# Designing a nanobody against an anti-sigma factor antagonist

The target is a bacterial anti-sigma factor antagonist. The site considered here is a mostly helical surface, together with adjoining loop residues, that mixes hydrophobic and polar side chains.

Target sequence: MSLQITSSQSDAGVMIKLTGTVDTKTAPDLLLKLTELDLPSLSELKVDMHEMTFMSSAGLRALLFAKQKMDQNSTLIVYGACDGVVDTIKKTGLTQAIVISEE

Starting nanobody: EVQLVESGGGLVQAGGSLRLSCVASGIISDNVIYAWYRQPPGNERDWVATIFGSLKFYADSVKGRFTVSRDNAKNTLYLQMNSLEPEDTATYYCWDSLYDIWGQGTLVTVSS

Modelled complex:
């Protein structure tokens, strides 16, 4: 239903925290937040999903858009993703673009 | 509303090549995840390749032999399959993540 996005920056990279739901209505907000980052300059983008209840394919497309704009030696890492999100990333072969952290 | 139609399957000898096509009735976009899957006889559907913009990903079993591509002007996705092996025998399906739709499939048979 709703999505709250917070970000923090450190010398290592950027961490964004997602609270709520990423669906067709909220995925544009995620995409907008990601495009506000200086993606080509990031070595690392961390996405904390511990407070997320659901992510649709629109959310995955937003993450892939970000990865496409990042340097190819950079890392996009997701934390705390629920089983449904993890299963979708694995079944579509996106583990080659998105690192899934067990932490 | 939007439909995907696979074609290009057939019988081919081991070591041969085929190019599969997936024609969409709608618009093919760089901002949509498209994928190819295959279902071997009597088995579950397995992931083969994914394309999103400039990003392309392949299952380990097909890396170096298969190439996925997209022609937006023709609303068509392609799967170029080289060095085919008998274990590549399957019905191949394309998938559109935006509408969560599949094509009807095209059968590829690789004889030894």
């Amino acid at each position: 239903m709703s999505l709250q996005i917070t970000s923090s920056q450190s010398d290592a990279g950027v961490m964004i925290k997602l609270t709520g739901t990423v669906d067709t209505k909220t995925a544009p907000d995620l995409l907008l937040k990601l495009t506000e980052l200086d993606l080509p300059s990031l070595s690392e983008l961390k996405v904390d999903m511990h407070e997320m209840t659901f992510m649709s394919s629109a959310g995955l497309r937003a993450l892939l858009f970000a990865k496409q704009k990042m340097d190819q030696n950079s890392t996009l890492i997701v934390y705390g993703a629920c089983d449904g999100v993890v299963d979708t990333i694995k079944k579509t072969g996106l583990t080659q673009a998105i690192v899934i952290s067990e932490e | 509303e939007v439909q995907l139609v696979e074609s290009g399957g057939g019988l081919v000898q081991a070591g041969g090549s085929l190019r599969l096509s997936c024609v969409a009735s709608g618009i093919i976009s760089d901002n949509v995840i498209y994928a190819w899957y295959r279902q071997p006889p009597g088995n579950e559907r397995d992931w083969v390749a994914t394309i999103f913009g400039s990003l392309k990903f392949y299952a380990d079993s097909v890396k170096g032999r298969f190439t996925v591509s997209r022609d937006n002007a023709k609303n068509t996705l392609y799967l170029q399959m080289n060095s085919l092996e008998p274990e590549d025998t399957a019905t191949y399906y394309c998938w559109d993540s935006l509408y969560d739709i599949w094509g009807q499939g095209t059968l590829v048979t690789v004889s030894s």

Residues are numbered sequentially along each chain, without an antibody numbering scheme. All structures and binding effects are computed rather than measured, so they may be mistaken.

Initially, the nanobody's framework residues Tyr37 and Trp47, with Thr50 of CDR2, hydrogen-bond to the target backbone at Lys91 and Thr92. Each step mutates the template, the best design so far, and is compared with it.

## Step 1: leucine 55 to valine, phenylalanine 57 to proline

In CDR2, Leu55 rests against target Gln68, and Phe57 covers target Leu94, Gln96 and Ala97. The modelled interface deteriorates. Valine only grazes the target, while proline meets target Gly93 and Gln96. Shorter reach or a constrained backbone may be responsible.

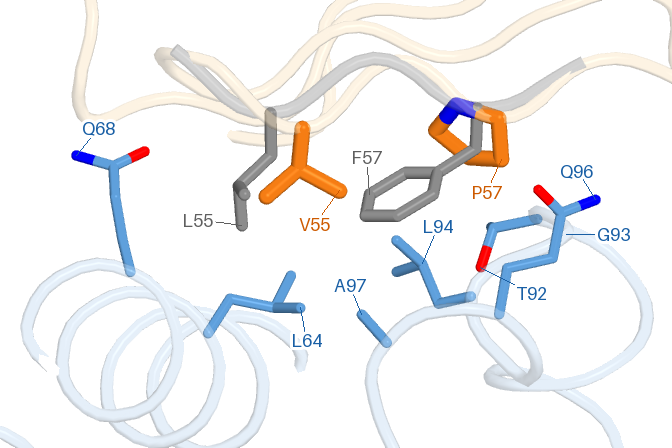
Leucine 55 to valine and phenylalanine 57 to proline near target Gln68, Leu94 and Gln96, with old side chains gray, new ones orange and target residues blue. These views use one predicted model apiece and draw its polar contacts as dashes; only those that persist from model to model count as bonds in the text.

## Step 2: asparagine 31 to phenylalanine, leucine 98 to isoleucine

Asn31 in CDR1 and Leu98 in CDR3 both just brush target Arg61. The variant is predicted to bind better and becomes the template. Phe31 lies against target Arg61 and Phe65 and hydrogen-bonds to that arginine through its backbone. Ile98 also settles against the arginine, whose long hydrocarbon stem probably suits nonpolar neighbors. Either mutation could supply the gain.

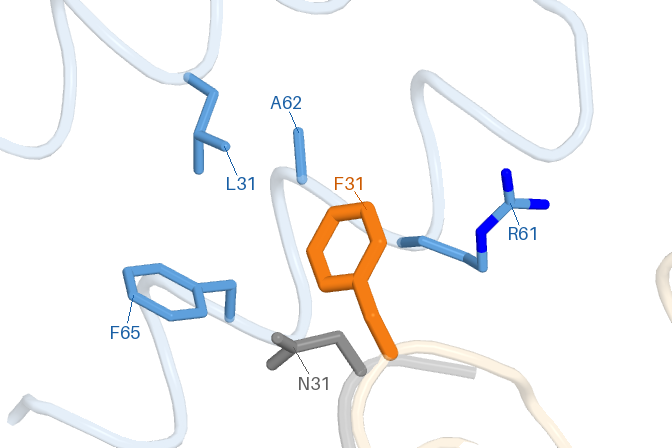
Asparagine 31 to phenylalanine, with target Leu31, Arg61 and Phe65.

## Step 3: phenylalanine 52 to valine, glycine 53 to arginine, leucine 55 to phenylalanine

Within CDR2, Phe52 spans target Arg61, Leu64 and Phe65, Gly53 skims target Gln68, and Leu55 contacts target Lys67 and Gln68. By the model, binding is less likely. Phe55 meets target Leu64 and Gln68, but both Val52 and Phe31 lose target Phe65. Arg53 also brings positive charge near target Arg61, so repulsion may compound the lost packing.

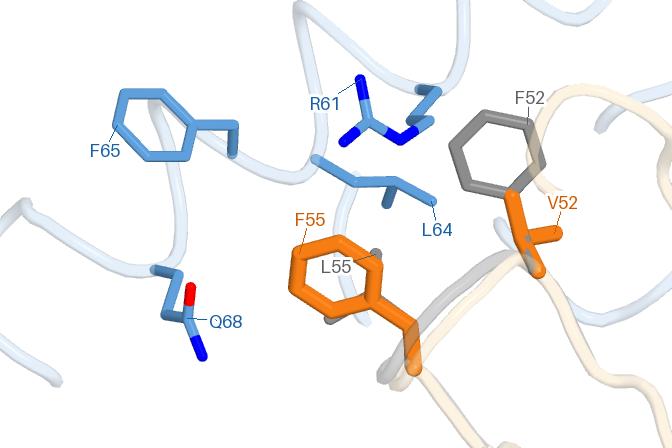
Leucine 55 to phenylalanine and phenylalanine 52 to valine near target Arg61, Leu64, Phe65 and Gln68, with the old binder laid onto the new pose.

## Step 4: serine 97 to glutamine

Ser97 in CDR3 makes only glancing contact with target Ser57. The modelled interface improves, and this mutation is carried forward. Gln97 leans on that serine and hydrogen-bonds to target Arg61. Its extra length apparently brings a hydrogen-bond acceptor within reach of the arginine.

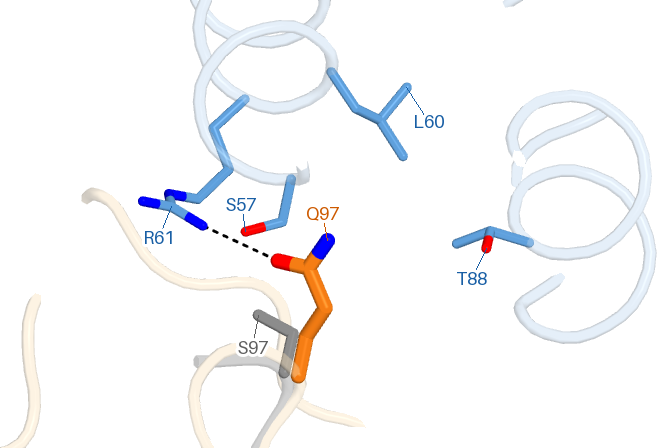
Serine 97 to glutamine, with target Ser57 and Arg61.

## Step 5: phenylalanine 52 to leucine

The Phe52 ring lies across target Arg61, Leu64 and Phe65. With leucine, the nanobody is predicted to bind worse. The pose shifts, Leu52 keeps only the arginine, and Phe31 slips off target Phe65. Leucine seems too small to cover this patch unaided.

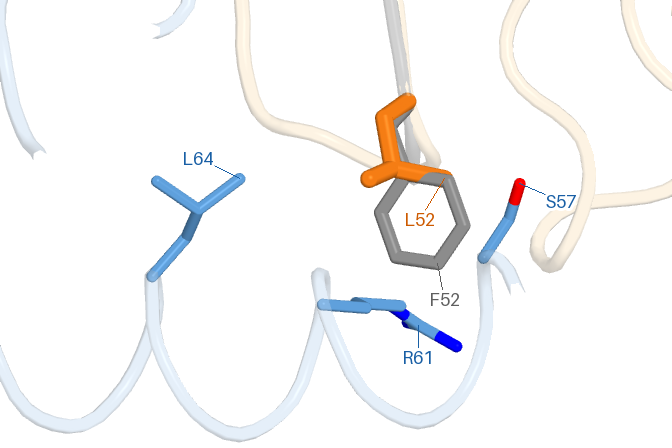
Phenylalanine 52 to leucine near target Arg61 and Leu64, with the old binder laid onto the new pose.

## Step 6: serine 54 to arginine, tyrosine 58 to phenylalanine

In CDR2, Ser54 hydrogen-bonds to target Gln68 through both backbone and side chain, while the Tyr58 backbone bonds to target Gln96. Predicted binding is about the same, so the template stays. Both backbone bonds survive, which may explain the tolerance.

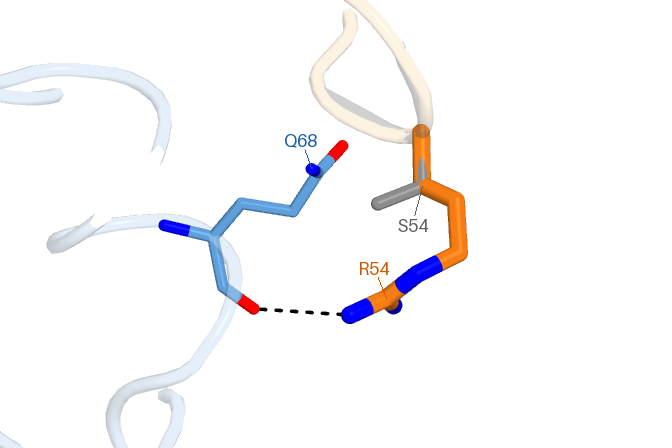
Serine 54 to arginine, beside target Gln68.

## Step 7: isoleucine 33 to alanine

Ile33 in CDR1 nestles against target Leu60, Arg61 and Leu64. The modelled interface deteriorates. Alanine finds no lasting contact, and binder Gln97 and Ile98 lose their hold on target Arg61. Isoleucine's bulk probably both fills this spot and steadies nearby contacts.

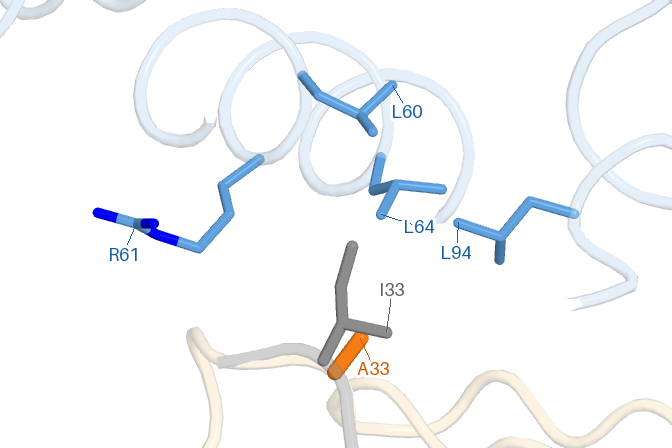
Isoleucine 33 to alanine, with target Leu60, Arg61 and Leu64.

## Step 8: glutamine 97 to aspartate

Gln97 touches target Ser57 and hydrogen-bonds to target Arg61. The model finds binding about equally likely, and glutamine stays. Aspartate hydrogen-bonds to the serine and forms a salt bridge with the arginine, but the Phe31 backbone bond disappears. That loss, or the cost of stripping water from a charge, may offset the salt bridge.

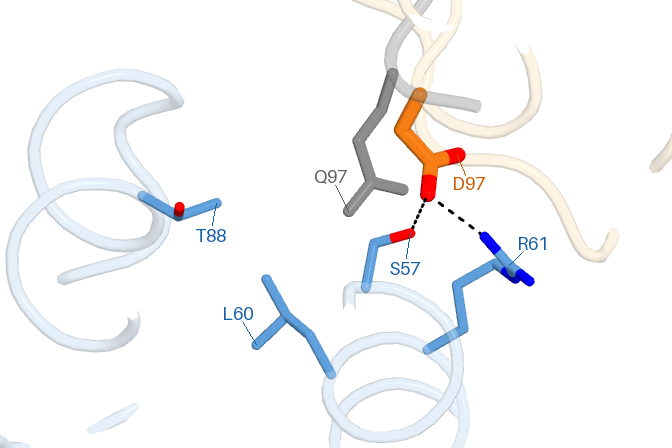
Glutamine 97 to aspartate, with target Ser57 and Arg61.

## Step 9: isoleucine 33 to asparagine

Ile33 again starts against target Leu60, Arg61 and Leu64. This variant is predicted to bind far worse, and the model cannot place it reliably on the target. Asparagine is close to isoleucine in size, so the likely problem is a polar amide among leucines.

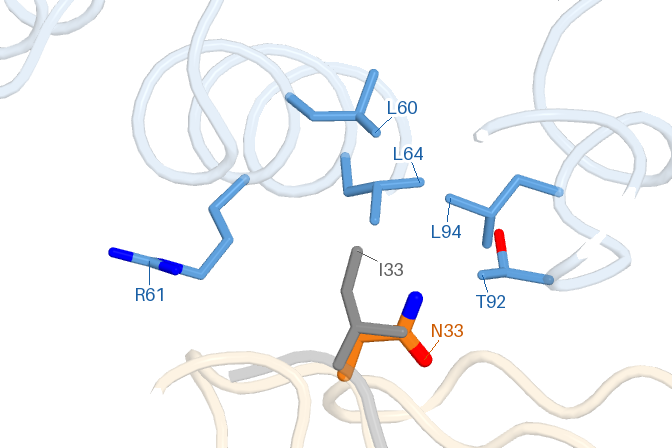
Isoleucine 33 to asparagine, with target Leu60, Arg61 and Leu64.

## Step 10: glycine 53 to leucine, isoleucine 98 to aspartate

Gly53 lies at the edge of target Gln68, and Ile98 rests on target Arg61. The pair makes binding less likely, by the model. Leu53 reaches target Phe65 and Gln68, while Asp98 hydrogen-bonds to target Ser57 and pairs with the arginine's charge. However, the Ser54 backbone and Gln97 lose their hydrogen bonds, so the new contacts may displace more useful ones.

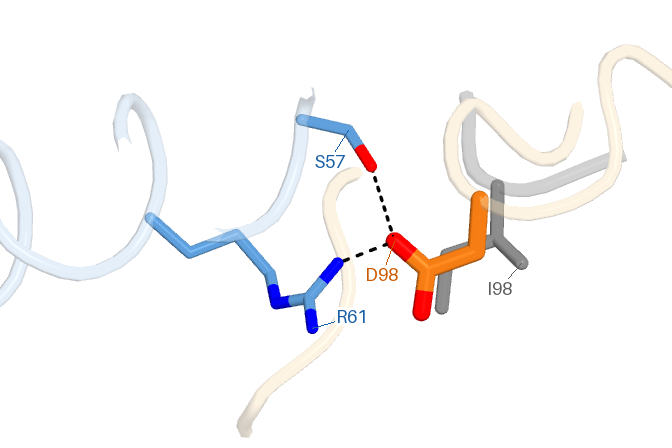
Isoleucine 98 to aspartate, with target Ser57 and Arg61.

## Step 11: phenylalanine 31 to arginine, serine 54 to threonine, phenylalanine 57 to tryptophan

Phe31 contacts target Arg61 and Phe65, Ser54 bonds to target Gln68, and Phe57 covers target Leu94, Gln96 and Ala97. The modelled interface deteriorates. Trp57 adds target Leu64, but Arg31 gives up target Arg61 and Thr54 retains only its backbone bond. These losses plausibly outweigh the larger ring's coverage.

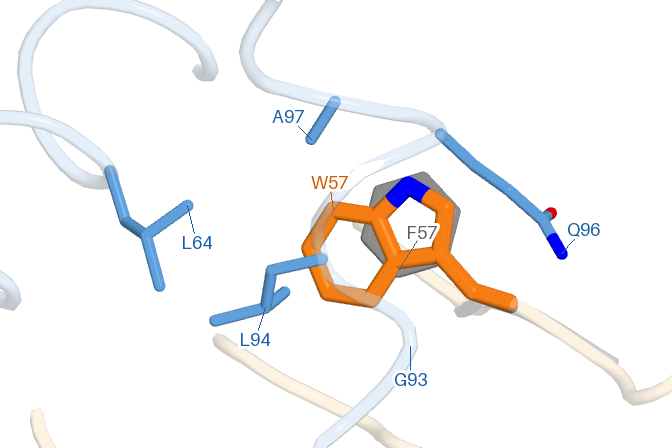
Phenylalanine 57 to tryptophan, with target Leu64, Leu94, Gln96 and Ala97.

## Step 12: glycine 53 to serine, serine 54 to tyrosine, isoleucine 98 to tyrosine

Gly53 grazes target Gln68, Ser54 hydrogen-bonds to it, and Ile98 contacts target Arg61. Predicted binding is worse. Ser53 gains a bond to the glutamine and Tyr98 stays against the arginine, but Tyr54 hardly reaches the target. Losing the bonds at position 54 is one possible cause.

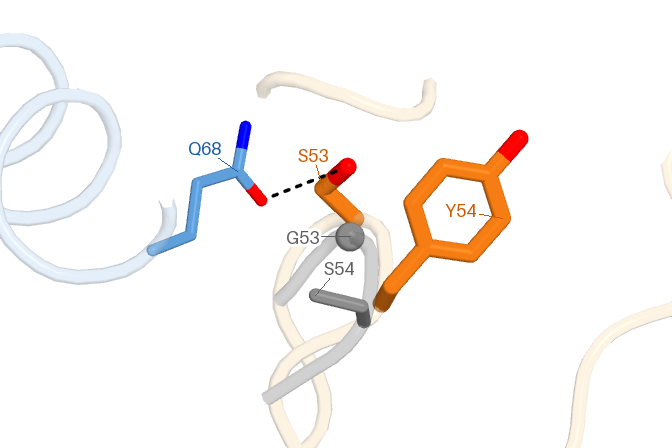
Serine 54 to tyrosine and glycine 53 to serine, beside target Gln68.

## Step 13: phenylalanine 31 to aspartate, phenylalanine 52 to threonine, glycine 53 to tyrosine

Both phenylalanines touch target Arg61 and Phe65, Phe52 also meets target Leu64, and Gly53 skims target Gln68. The modelled interface holds roughly level, and the template is kept. Asp31 forms a salt bridge with the arginine, while Thr52 makes little contact. Tyr53 covers target Leu64, Phe65 and Gln68 and bonds to the arginine's backbone, so its ring may stand in for that of Phe52.

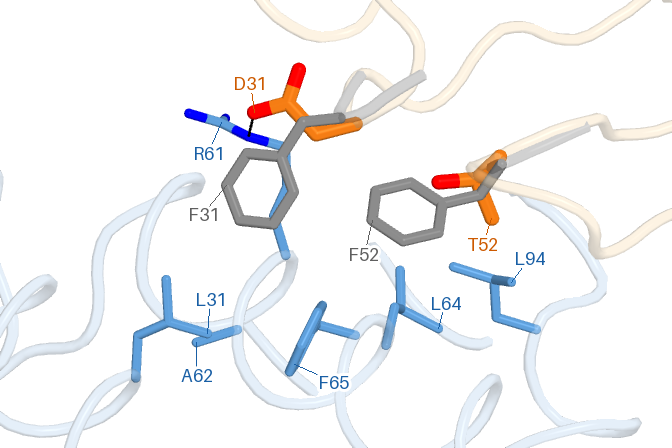
Phenylalanine 31 to aspartate and phenylalanine 52 to threonine, with target Arg61, Leu64 and Phe65.

## Step 14: leucine 55 to tyrosine, tyrosine 58 to asparagine

Leu55 leans on target Gln68, and the Tyr58 backbone bonds to target Gln96. By the model, the variant is far less likely to bind. Asn58 preserves its bond, and Tyr55 hydrogen-bonds to the target backbone at Lys67 and Gln68, but Ser54 loses its packing and backbone bond. The ring may disturb its neighbor, though the contacts hardly explain so large a decline.

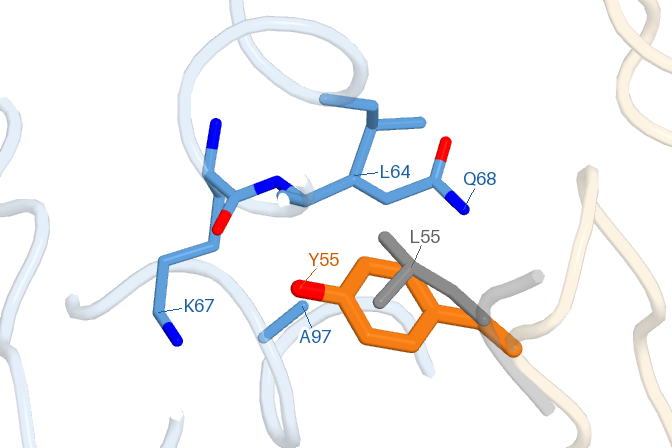
Leucine 55 to tyrosine, with target Lys67 and Gln68.

## Step 15: valine 32 to asparagine, serine 54 to arginine, phenylalanine 57 to alanine

Val32 in CDR1 brushes target Arg61, Ser54 bonds to target Gln68, and Phe57 covers target Leu94, Gln96 and Ala97. The nanobody is predicted to bind better, and all three mutations enter the template.

Asn32 remains peripheral, while Arg54 lies along target Gln68 and adds a bond to its backbone. Ala57 touches only target Gln96, and binder Ile33 and Thr50 now reach target Leu94, with Ile33 leaving target Leu60 and Arg61. Removing the ring may permit this repacking. Arg54 brought no gain in step 6, so the credit belongs to the combination.

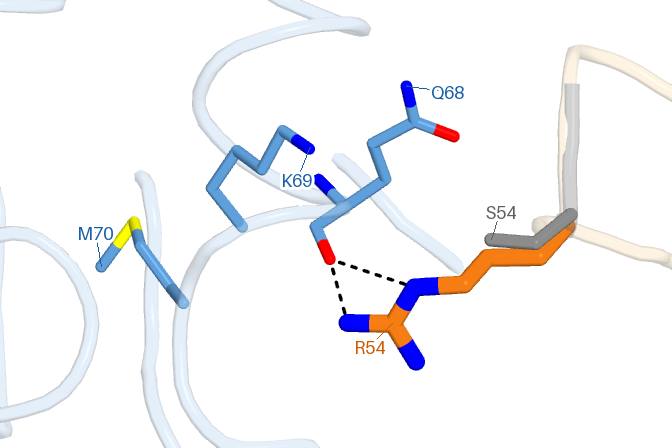
Serine 54 to arginine, with target Gln68, Lys69 and Met70.

## Step 16: tyrosine 58 to threonine

Tyr58 reaches target Gln96 through its backbone. Predicted binding is essentially unchanged, and tyrosine stays. Threonine makes the same bond, suggesting that the ring contributes little to the interface.

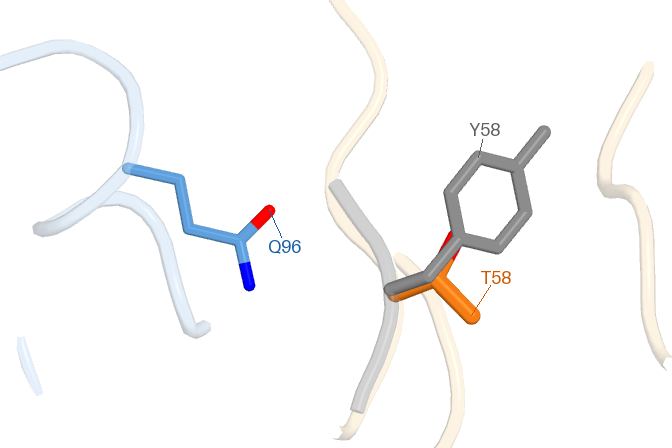
Tyrosine 58 to threonine, beside target Gln96.

## Step 17: phenylalanine 52 to leucine, arginine 54 to serine

Phe52 spans target Arg61, Leu64 and Phe65, and Arg54 packs and bonds with target Gln68. The modelled interface deteriorates sharply. Leu52 misses target Phe65, while Ser54 still bonds to the glutamine but no longer packs against it. Leucine alone was unfavorable in step 5, and removing the arginine may add to the cost.

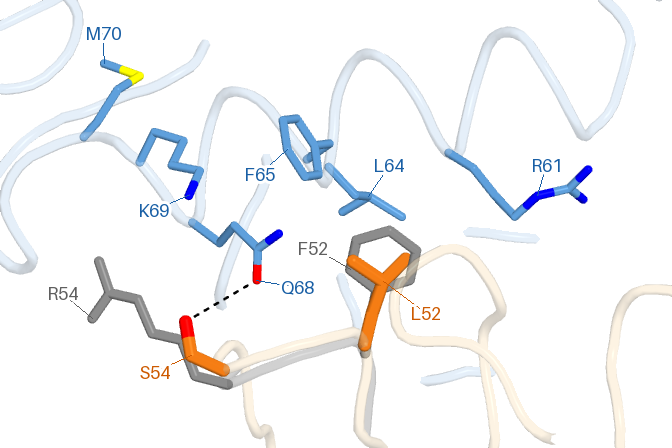
Phenylalanine 52 to leucine and arginine 54 to serine, with target Arg61, Leu64, Phe65 and Gln68.

## Step 18: glycine 53 to serine, isoleucine 98 to phenylalanine

Gly53 scarcely meets target Gln68, and Ile98 lies against target Arg61. The model rates binding as less likely. Ser53 touches the glutamine and Phe98 keeps the arginine contact, but Arg54 loses its backbone bond. As in steps 10 and 12, replacing glycine may alter the loop's shape, although position 98 changes each time too.

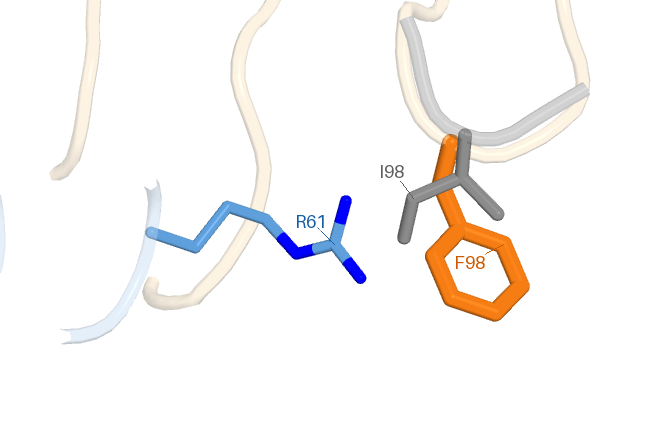
Isoleucine 98 to phenylalanine, beside target Arg61.

## Step 19: isoleucine 33 to asparagine, phenylalanine 52 to tyrosine

Ile33 now sits against target Leu64 and Leu94, while Phe52 covers target Arg61, Leu64 and Phe65. The variant is predicted to bind far worse, with no dependable binding arrangement. Asn33 alone had this effect in step 9, so little can be concluded about Tyr52.

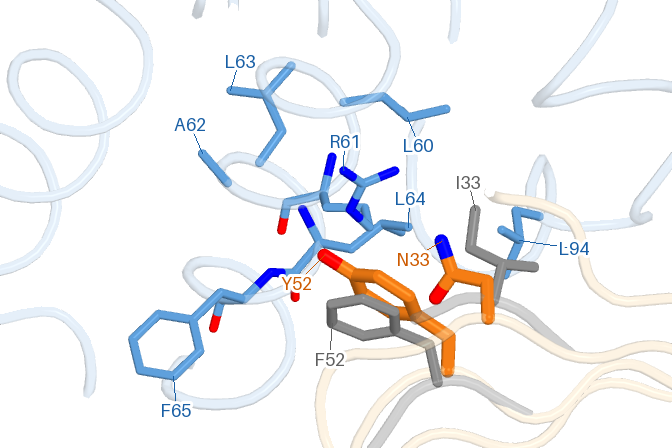
Phenylalanine 52 to tyrosine and isoleucine 33 to asparagine near target Arg61, Leu64, Phe65 and Leu94, with the variant laid onto the earlier design's pose.

## The resulting design

The best design is the template from step 15, carrying Phe31, Asn32, Arg54, Ala57, Gln97 and Ile98. It is predicted to bind far better than the starting nanobody, and its interface is modelled with confidence.

Final nanobody: EVQLVESGGGLVQAGGSLRLSCVASGIISDFNIYAWYRQPPGNERDWVATIFGRLKAYADSVKGRFTVSRDNAKNTLYLQMNSLEPEDTATYYCWDQIYDIWGQGTLVTVSS

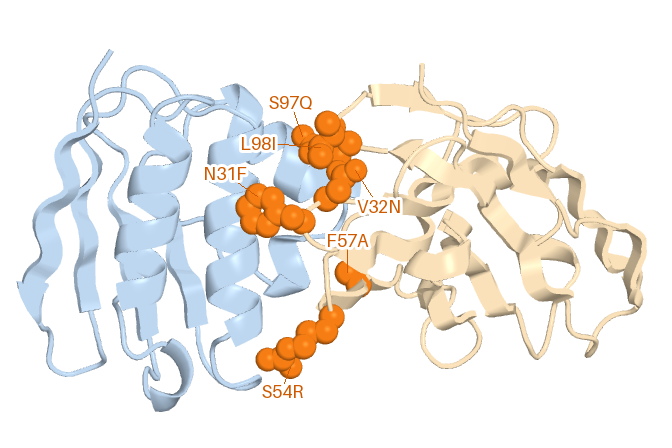
The final complex, with the target pale blue, the binder pale orange and side chains that differ from the start as orange spheres.

## What this target wants from a binder

The predictions favor hydrophobic cover for target Leu64, Phe65 and Leu94. This means a bulky nonpolar side chain at binder position 33 and a ring at 52, unless a neighbor supplies one. Around target Arg61, they favor a hydrogen-bond acceptor at binder position 97, with Phe31 and Ile98 packing alongside. Designs with added salt bridges there bring no predicted gain.

Binder Arg54 and Leu55 engage target Gln68, and the best combination has a small residue at 57. Binder Tyr37, Trp47, Thr50 and Trp95 hold the target's Lys91 to Gly93 stretch, though none was varied. Position 58 contributes through its backbone and tolerates phenylalanine or threonine.

The predictions argue most clearly against shrinking Ile33 or making it polar, and against removing the ring at 52 without compensation. More tentatively, since the evidence comes from combined mutations, they disfavor replacing Leu55 or Ile98, putting positive charge near target Arg61, and disturbing the backbone bond from binder position 54 to target Gln68.